Scientist: The target is a carrier domain-containing protein: MDKAAFFAAIAEILEVDGSGLTGEENVRDIGNWDSLSVISFVAMVDSDLGRIVDGEKLKSAVTLNDLAAVAGL

The starting nanobody is: QLQLVESGGGLVQAGGSMRLSCAASRNIGDLALGWHRQAPGKQRELVAKIHRDRTYYADSVKGRFTISRDNTKNTVYLQMNSLKVEDTAVYYCAALDLSEMKLYWGQGTQVTVSS

Predicted starting complex, target first:
């Protein structure tokens, strides 16, 4: 999965249009980053990427690029 | 540690209904919970998710499936109505412990919808 596909997946989780995402955006400015978004993100990283999310790293993530780093991208 | 055990799957005719249950080994009150499914040769996909009073459904099941929970029984449910052949999959219960950001999966239960 490349970063463009990753940003599209995050946009789908947030239920927003993913066009024009650069990775510099604050996740909470794009859409609702809440408990329902988090379970979908963690499930995607586990089932699609085969990785276990580091909880401390996820809690400190701010940007889409930070989420990509949490996913190991 | 959290263990999740799904039950209630089986064979059902198209147009029929079925309820899946997922029993948790501990209190589910603060967990984010969900149902996912995996059809043969496909990626696992979200079906429904719930945290406290907020729910979300995939477009493919919206209006037909209902996620709910009973905290006194530590159980999450998926009521599936108007079942279609394309709903055939292994259904997995998922729980996220928000304090640790740790995801737990059940073993899955097979749902087969025949025409």
């Amino acid at each position: 999965m490349d970063k463009a596909a990753f940003f599209a997946a995050i946009a789908e989780i947030l239920e927003v249009d993913g066009s024009g995402l650069t990775g510099e955006e604050n996740v909470r400015d794009i859409g609702n980053w809440d408990s329902l978004s988090v379970i979908s993100f963690v499930a995607m990283v586990d089932s699609d990427l085969g990785r276990i999310v580091d909880g401390e790293k996820l809690k400190s993530a701010v940007t889409l690029n930070d989420l990509a780093a949490v996913a190991g991208l | 540690q959290l263990q999740l055990v799904e039950s209630g799957g089986g064979l059902v005719q198209a147009g029929g209904s079925m309820r899946l249950s997922c029993a948790a080994s501990r209190n589910i009150g603060d967990l984010a919970l969900g149902w996912h499914r995996q059809a043969p040769g496909k990626q696992r996909e979200l079906v429904a998710k719930i945290h406290r009073d907020r729910t979300y459904y995939a477009d493919s099941v919206k209006g037909r499936f209902t996620i709910s929970r009973d905290n006194t029984k530590n159980t999450v449910y998926l009521q599936m109505n108007s079942l279609k052949v394309e709903d055939t999959a292994v259904y997995y219960c998922a729980a996220l412990d928000l304090s640790e950001m740790k995801l737990y999966w059940g073993q899955g239960t097979q749902v087969t919808v025949s025409s």

How does it sit?

Colleague: All structures here are computed, and each effect on binding is a model's judgement of the interface rather than a measurement. Numbering is sequential along each chain, not by an antibody scheme.

The nanobody covers the target helix from Ser35 to Asp48. Its CDR3 residues Leu96, Met101 and Leu103 lie over the target's hydrophobic Val38, Ile39, Val42, Ala43 and Leu58. From CDR2, Lys49 and His51 hydrogen-bond near the start of that helix, while Arg54 and Tyr56 reach the target's acidic loop residues Asp34 and Glu15.

Scientist: What does R54Y/L96V do?

Colleague: It is predicted to be very damaging. Tyrosine removes the charge that pairs with target Asp34, and valine shortens a side chain resting on target Val38, Ile39 and Val42. The variant cannot be placed reliably, and neither substitution can be blamed alone.

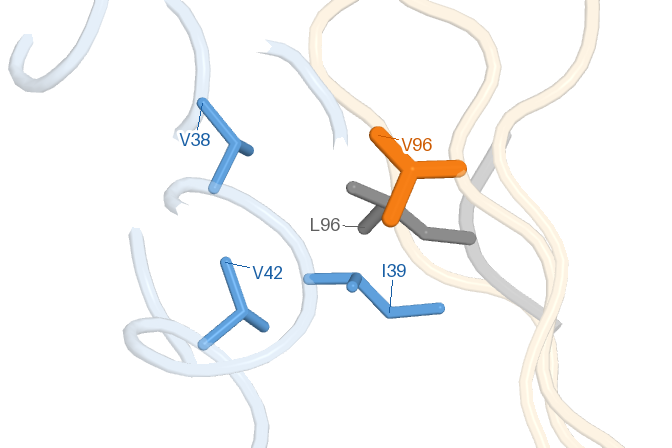
L96V is shown with target Val38, Ile39 and Val42, the old side chain in gray, the new in orange and the target in blue. In every panel, a dashed line is a polar contact in that particular model; the text counts only contacts that most of the models share.

Scientist: And R54L alone?

Colleague: That is expected to reduce affinity sharply. The arginine forms a salt bridge with target Asp34 and leans on target Leu36, whereas leucine yields no dependable binding mode. Losing the charge may contribute in this design, but the cause is uncertain.

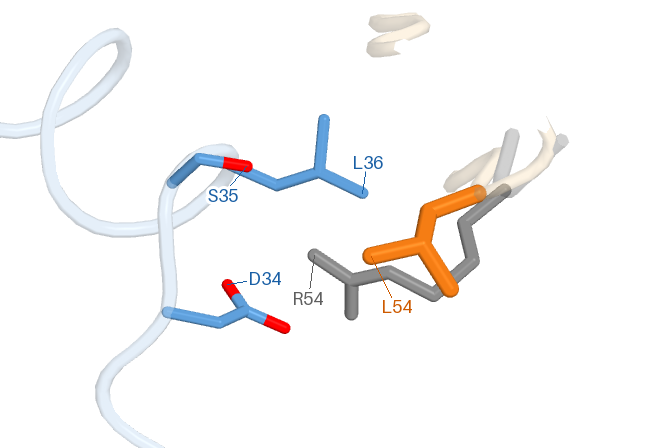
R54L is shown with target Asp34, Ser35 and Leu36.

Scientist: What about S99D in CDR3?

Colleague: It is predicted to be advantageous, and this variant becomes the incumbent, the design that further substitutions build on. Serine and aspartate both hydrogen-bond to target Lys59 through their backbone. A negative charge near that lysine may help, though no new salt bridge appears.

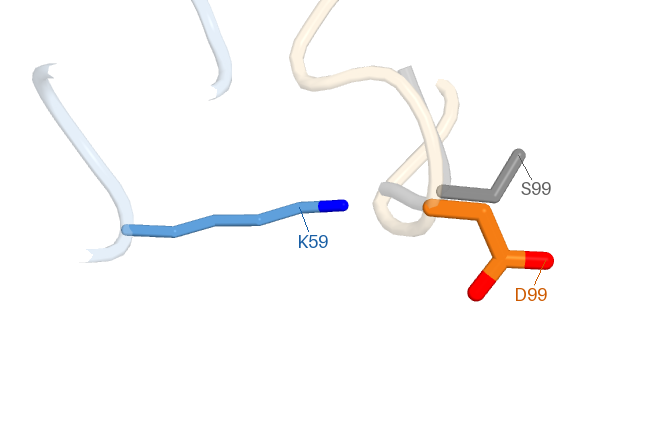
S99D is shown beside target Lys59.

Scientist: How does L96M fare?

Colleague: Binding is predicted to weaken greatly. Methionine still meets target Val38, Ile39 and Val42, and binder Leu98 even gains a contact with that Val38. The contacts don't explain the loss, although a flexible, unbranched chain may fit less snugly than leucine.

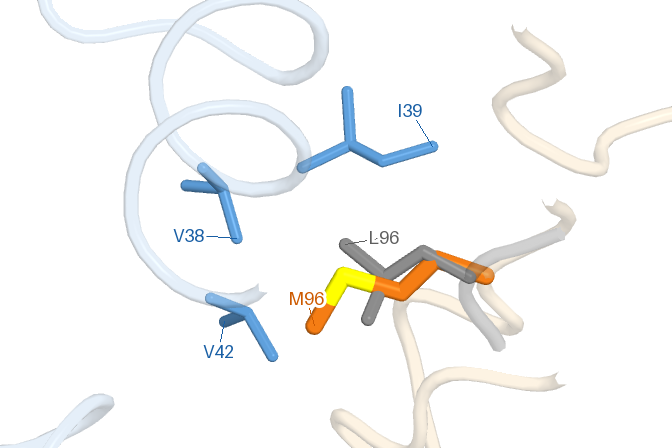
L96M is shown against target Val38, Ile39 and Val42.

Scientist: And K49R in CDR2?

Colleague: It is predicted to be very harmful. The lysine rests against target Leu36 and hydrogen-bonds to its backbone and to target Ser40. With arginine, no trustworthy pose emerges. The charge is conserved, so the broader guanidinium group may simply not fit.

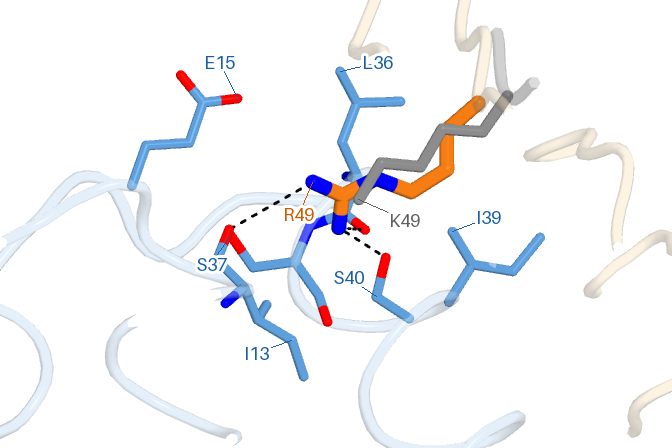
K49R is shown among target Ile13, Glu15, Leu36, Ser37, Ile39 and Ser40.

Scientist: What happens with L33V/Y56K?

Colleague: The pair is expected to enhance affinity, and both join the incumbent. Where tyrosine merely lies against target Glu15, lysine forms a salt bridge with it and also touches target Leu36. In CDR1, leucine and valine alike only graze target Ile39. The new charge pair is a plausible cause, but the substitutions come together.

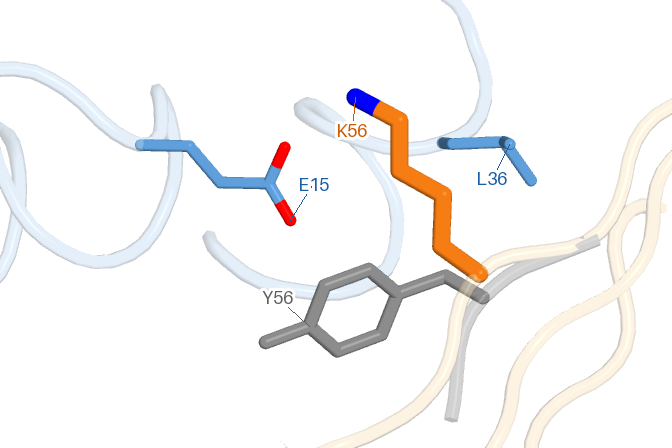
Y56K is shown with target Glu15 and Leu36.

Scientist: Then K56L?

Colleague: Leucine there is predicted to weaken binding substantially. It still touches target Glu15, but the salt bridge and the contact with target Leu36 disappear. This suggests that lysine's charge and reach suit the site.

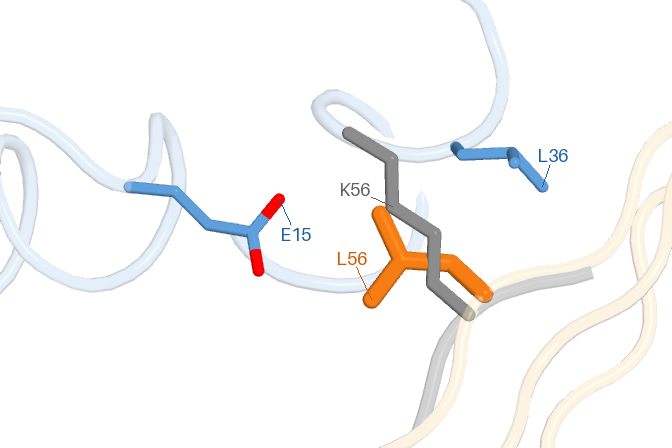
K56L is shown with target Glu15 and Leu36.

Scientist: What does L96W do?

Colleague: It is predicted to be highly damaging. Tryptophan keeps leucine's partners and extends to target Leu58, but binder Leu98 loses target Ser35 and binder Met101 loses target Val38. The large ring probably crowds its CDR3 neighbours.

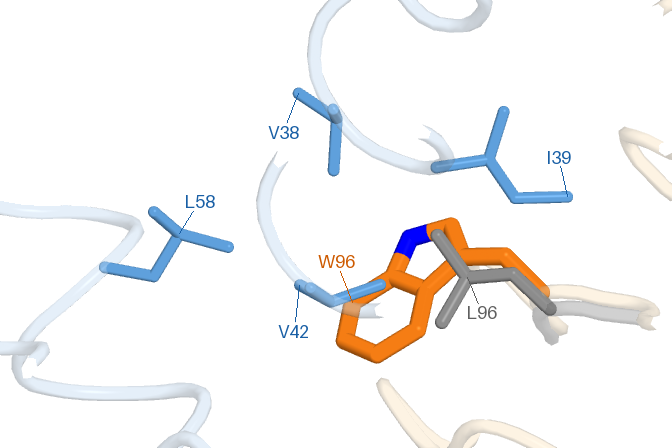
L96W is shown with target Val38, Ile39, Val42 and Leu58.

Scientist: And L96I/E100Q?

Colleague: Together they are expected to reduce affinity markedly. Isoleucine keeps target Ile39 and Val42 but loses Val38, although binder Lys49 and Leu98 pick up target Ile39 and Val38, respectively. Binder position 100 has no lasting contact either way, so I suspect isoleucine's different branching, without excluding the lost charge.

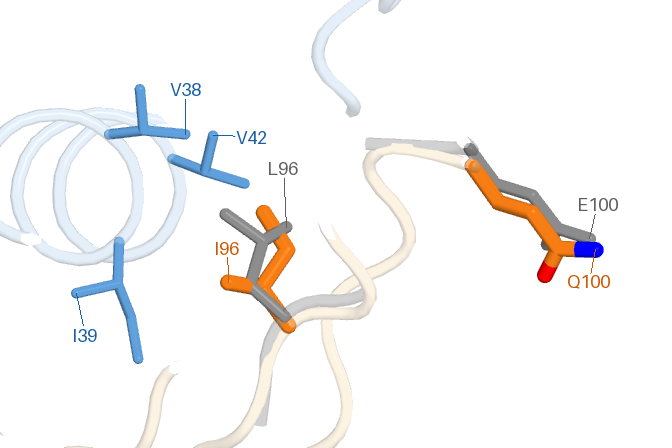
L96I/E100Q is shown with target Val38, Ile39 and Val42.

Scientist: What about L31M in CDR1?

Colleague: It is predicted to be helpful and enters the incumbent. Neither leucine nor methionine consistently touches the target, though binder Lys49 now reaches target Ile39. The effect may be indirect, through the loop's shape, and the contacts don't settle it.

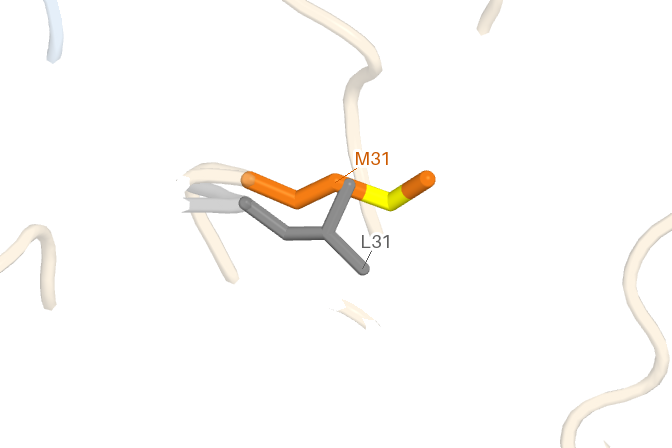
L31M is shown with no target residue close enough to draw.

Scientist: How does R54V/E100S compare?

Colleague: It is predicted to be tolerated, with no clear gain, so the incumbent stays. Valine trades the salt bridge to target Asp34 for contact with target Leu36, and binder Lys49 loses target Ile39. Serine, like glutamate, just brushes target Gly55. The bridge thus seems dispensable here. The contrast with R54L could reflect valine's shape, E100S or the intervening substitutions.

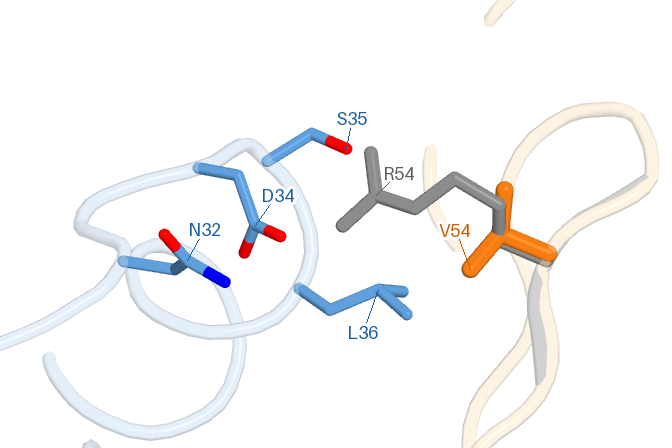
R54V is shown with target Asn32, Asp34, Ser35 and Leu36.

Scientist: And M101L in CDR3?

Colleague: Predicted binding is essentially unchanged, and methionine stays. Leucine keeps target Gly55, Leu58 and Lys59 while giving up Val38, so that particular contact appears optional.

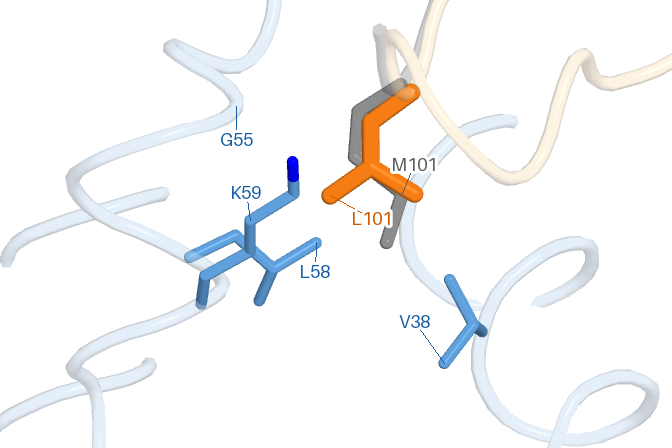
M101L is shown with target Val38, Gly55, Leu58 and Lys59.

Scientist: Next door, K102R?

Colleague: It is predicted to be harmless, but isn't carried forward. The positive charge remains and neither side chain engages the target steadily, which fits a neutral result.

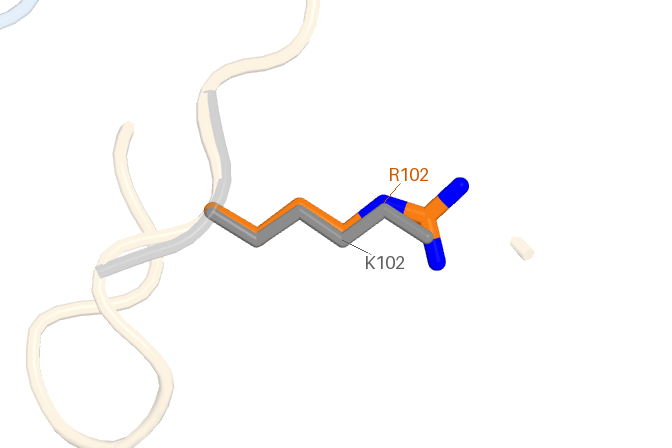
K102R is shown with no target residue near enough to draw.

Scientist: What does M101W do?

Colleague: This one is predicted to weaken binding. Tryptophan retains methionine's partners, but binder Leu98 leaves target Ser35, and binder Asp99 loses its backbone hydrogen bond to target Lys59. The bulky double ring may displace the loop.

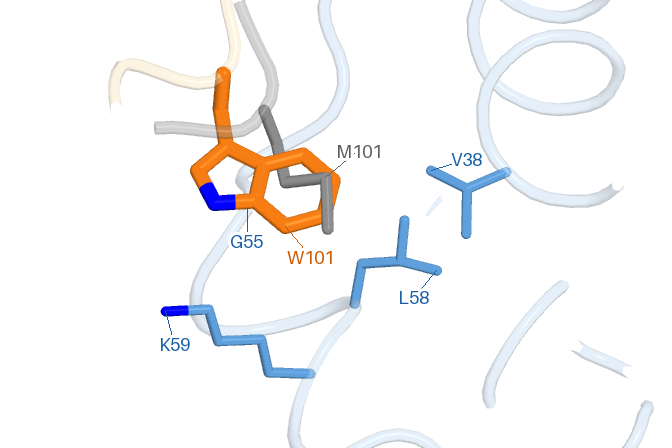
M101W is shown with target Val38, Gly55, Leu58 and Lys59.

Scientist: And M101Y?

Colleague: Tyrosine is predicted to be tolerated, leaving the incumbent in place. Like methionine, it covers target Val38, Gly55, Leu58 and Lys59. Binder Lys49 loses target Ile39, but the neighbouring CDR3 contacts survive, suggesting room for a single ring.

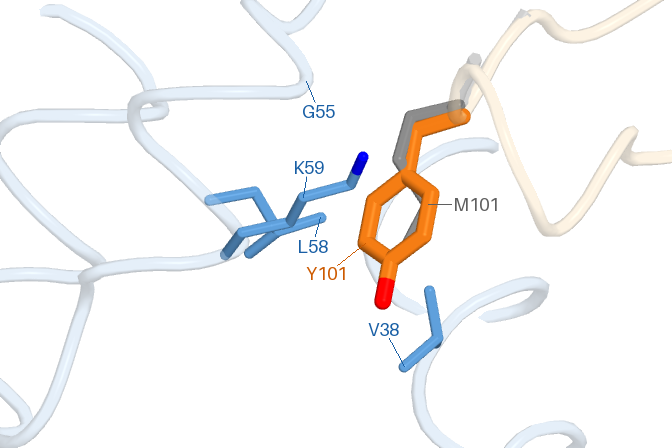
M101Y is shown with target Val38, Gly55, Leu58 and Lys59.

Scientist: What about L96H?

Colleague: It is expected to reduce affinity severely. The complex is too uncertain to assign new contacts, but a polar ring is plausibly a poor replacement for leucine against target Val38, Ile39 and Val42.

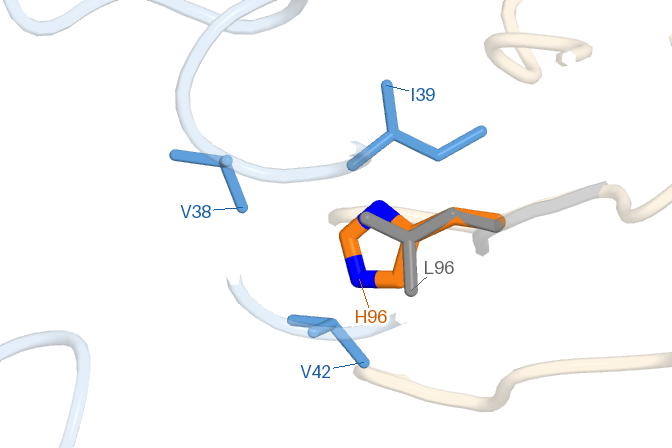
L96H is shown with target Val38, Ile39 and Val42, the variant overlaid on the earlier design's pose.

Scientist: How does L103Y in CDR3 fare?

Colleague: It is predicted to be very harmful. Leucine lies on target Val42, Ala43 and Asp46, whereas tyrosine meets Ile39 and Val42. In the framework, Gln43 hydrogen-bonds to target Ser47's backbone, Arg44 leaves that serine for a salt bridge with target Asp46, and Leu46 reaches target Ile39. Meanwhile binder Lys56 loses target Leu36 and binder Leu96 loses target Val42. The ring seems to shift the nanobody at a cost the new contacts don't repay.

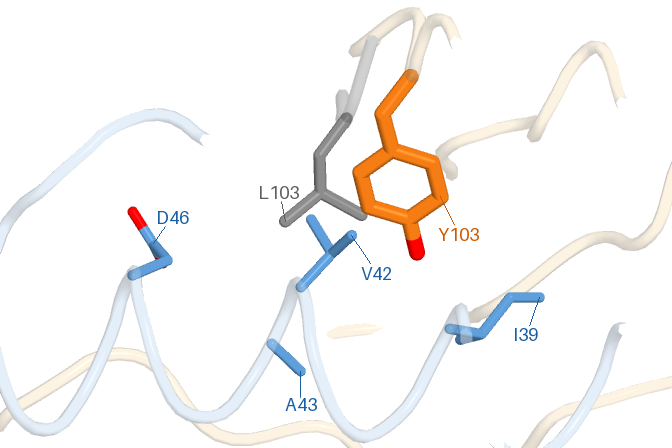
L103Y is shown with target Ile39, Val42, Ala43 and Asp46.

Scientist: And A94R, at the base of CDR3?

Colleague: Binding is predicted to weaken greatly. Alanine skims target Ile39, and arginine only skims that residue and Val42. Binder Arg44 again switches from target Ser47 to Asp46, while binder Ala32 and Leu96 lose target Ile39 and Val42, respectively. A long, charged chain may pry the hydrophobic surfaces apart.

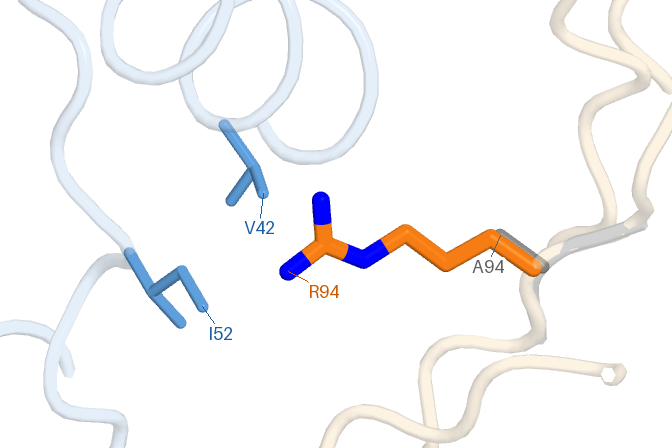
A94R is shown with target Val42 and Ile52, the old binder overlaid on the new pose.

Scientist: What does D99Q do?

Colleague: It is predicted to be harmless, and the incumbent keeps aspartate. Glutamine loses the backbone hydrogen bond to target Lys59, and binder Met101 also parts from that lysine. The contacts don't explain why this costs so little, but neither the bond nor the negative charge appears essential.

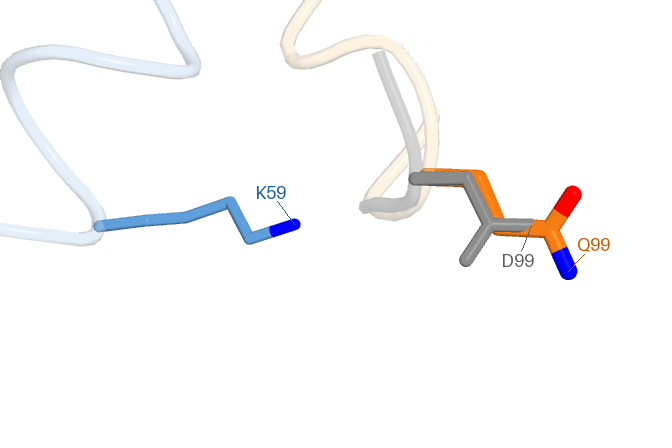
D99Q is shown beside target Lys59.

Scientist: Which design comes out best overall?

Colleague: The one carrying L31M/L33V/Y56K/S99D, which has a confidently modelled interface and is predicted to bind far better than the start: QLQLVESGGGLVQAGGSMRLSCAASRNIGDMAVGWHRQAPGKQRELVAKIHRDRTKYADSVKGRFTISRDNTKNTVYLQMNSLKVEDTAVYYCAALDLDEMKLYWGQGTQVTVSS

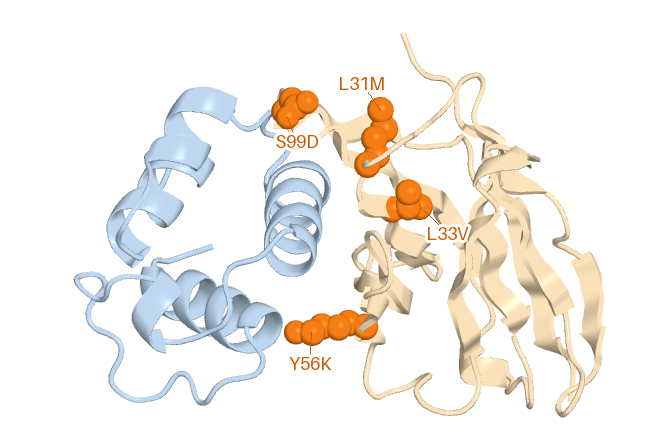
The whole final complex is shown with the target in pale blue, the binder in pale orange and side chains that differ from the start as orange spheres.

Scientist: So what does this target want from a binder?

Colleague: The predictions favor a closely fitted hydrophobic centre over target Val38, Ile39, Val42 and Ala43. On the binder, that means leucine at 96, where every variant tried fares much worse, leucine over tyrosine at 103, and small alanine over arginine at 94. Binder Ala32, His36 and Trp105 add to this cover.

Around it, they favor binder Lys49 hydrogen-bonding to target Leu36 and Ser40, and binder Lys56 pairing with target Glu15. Methionine at binder position 31 is preferred to leucine, perhaps indirectly. Arginine is the safer choice at binder position 54, opposite target Asp34, though valine is tolerated alongside E100S.

There is more freedom elsewhere in CDR3: aspartate or glutamine at 99, methionine, leucine or tyrosine at 101, and lysine or arginine at 102. The predictions argue against tryptophan at 101, leucine at 56, added bulk or polarity in the hydrophobic centre, and even conservative-looking substitutions at 49 and 96.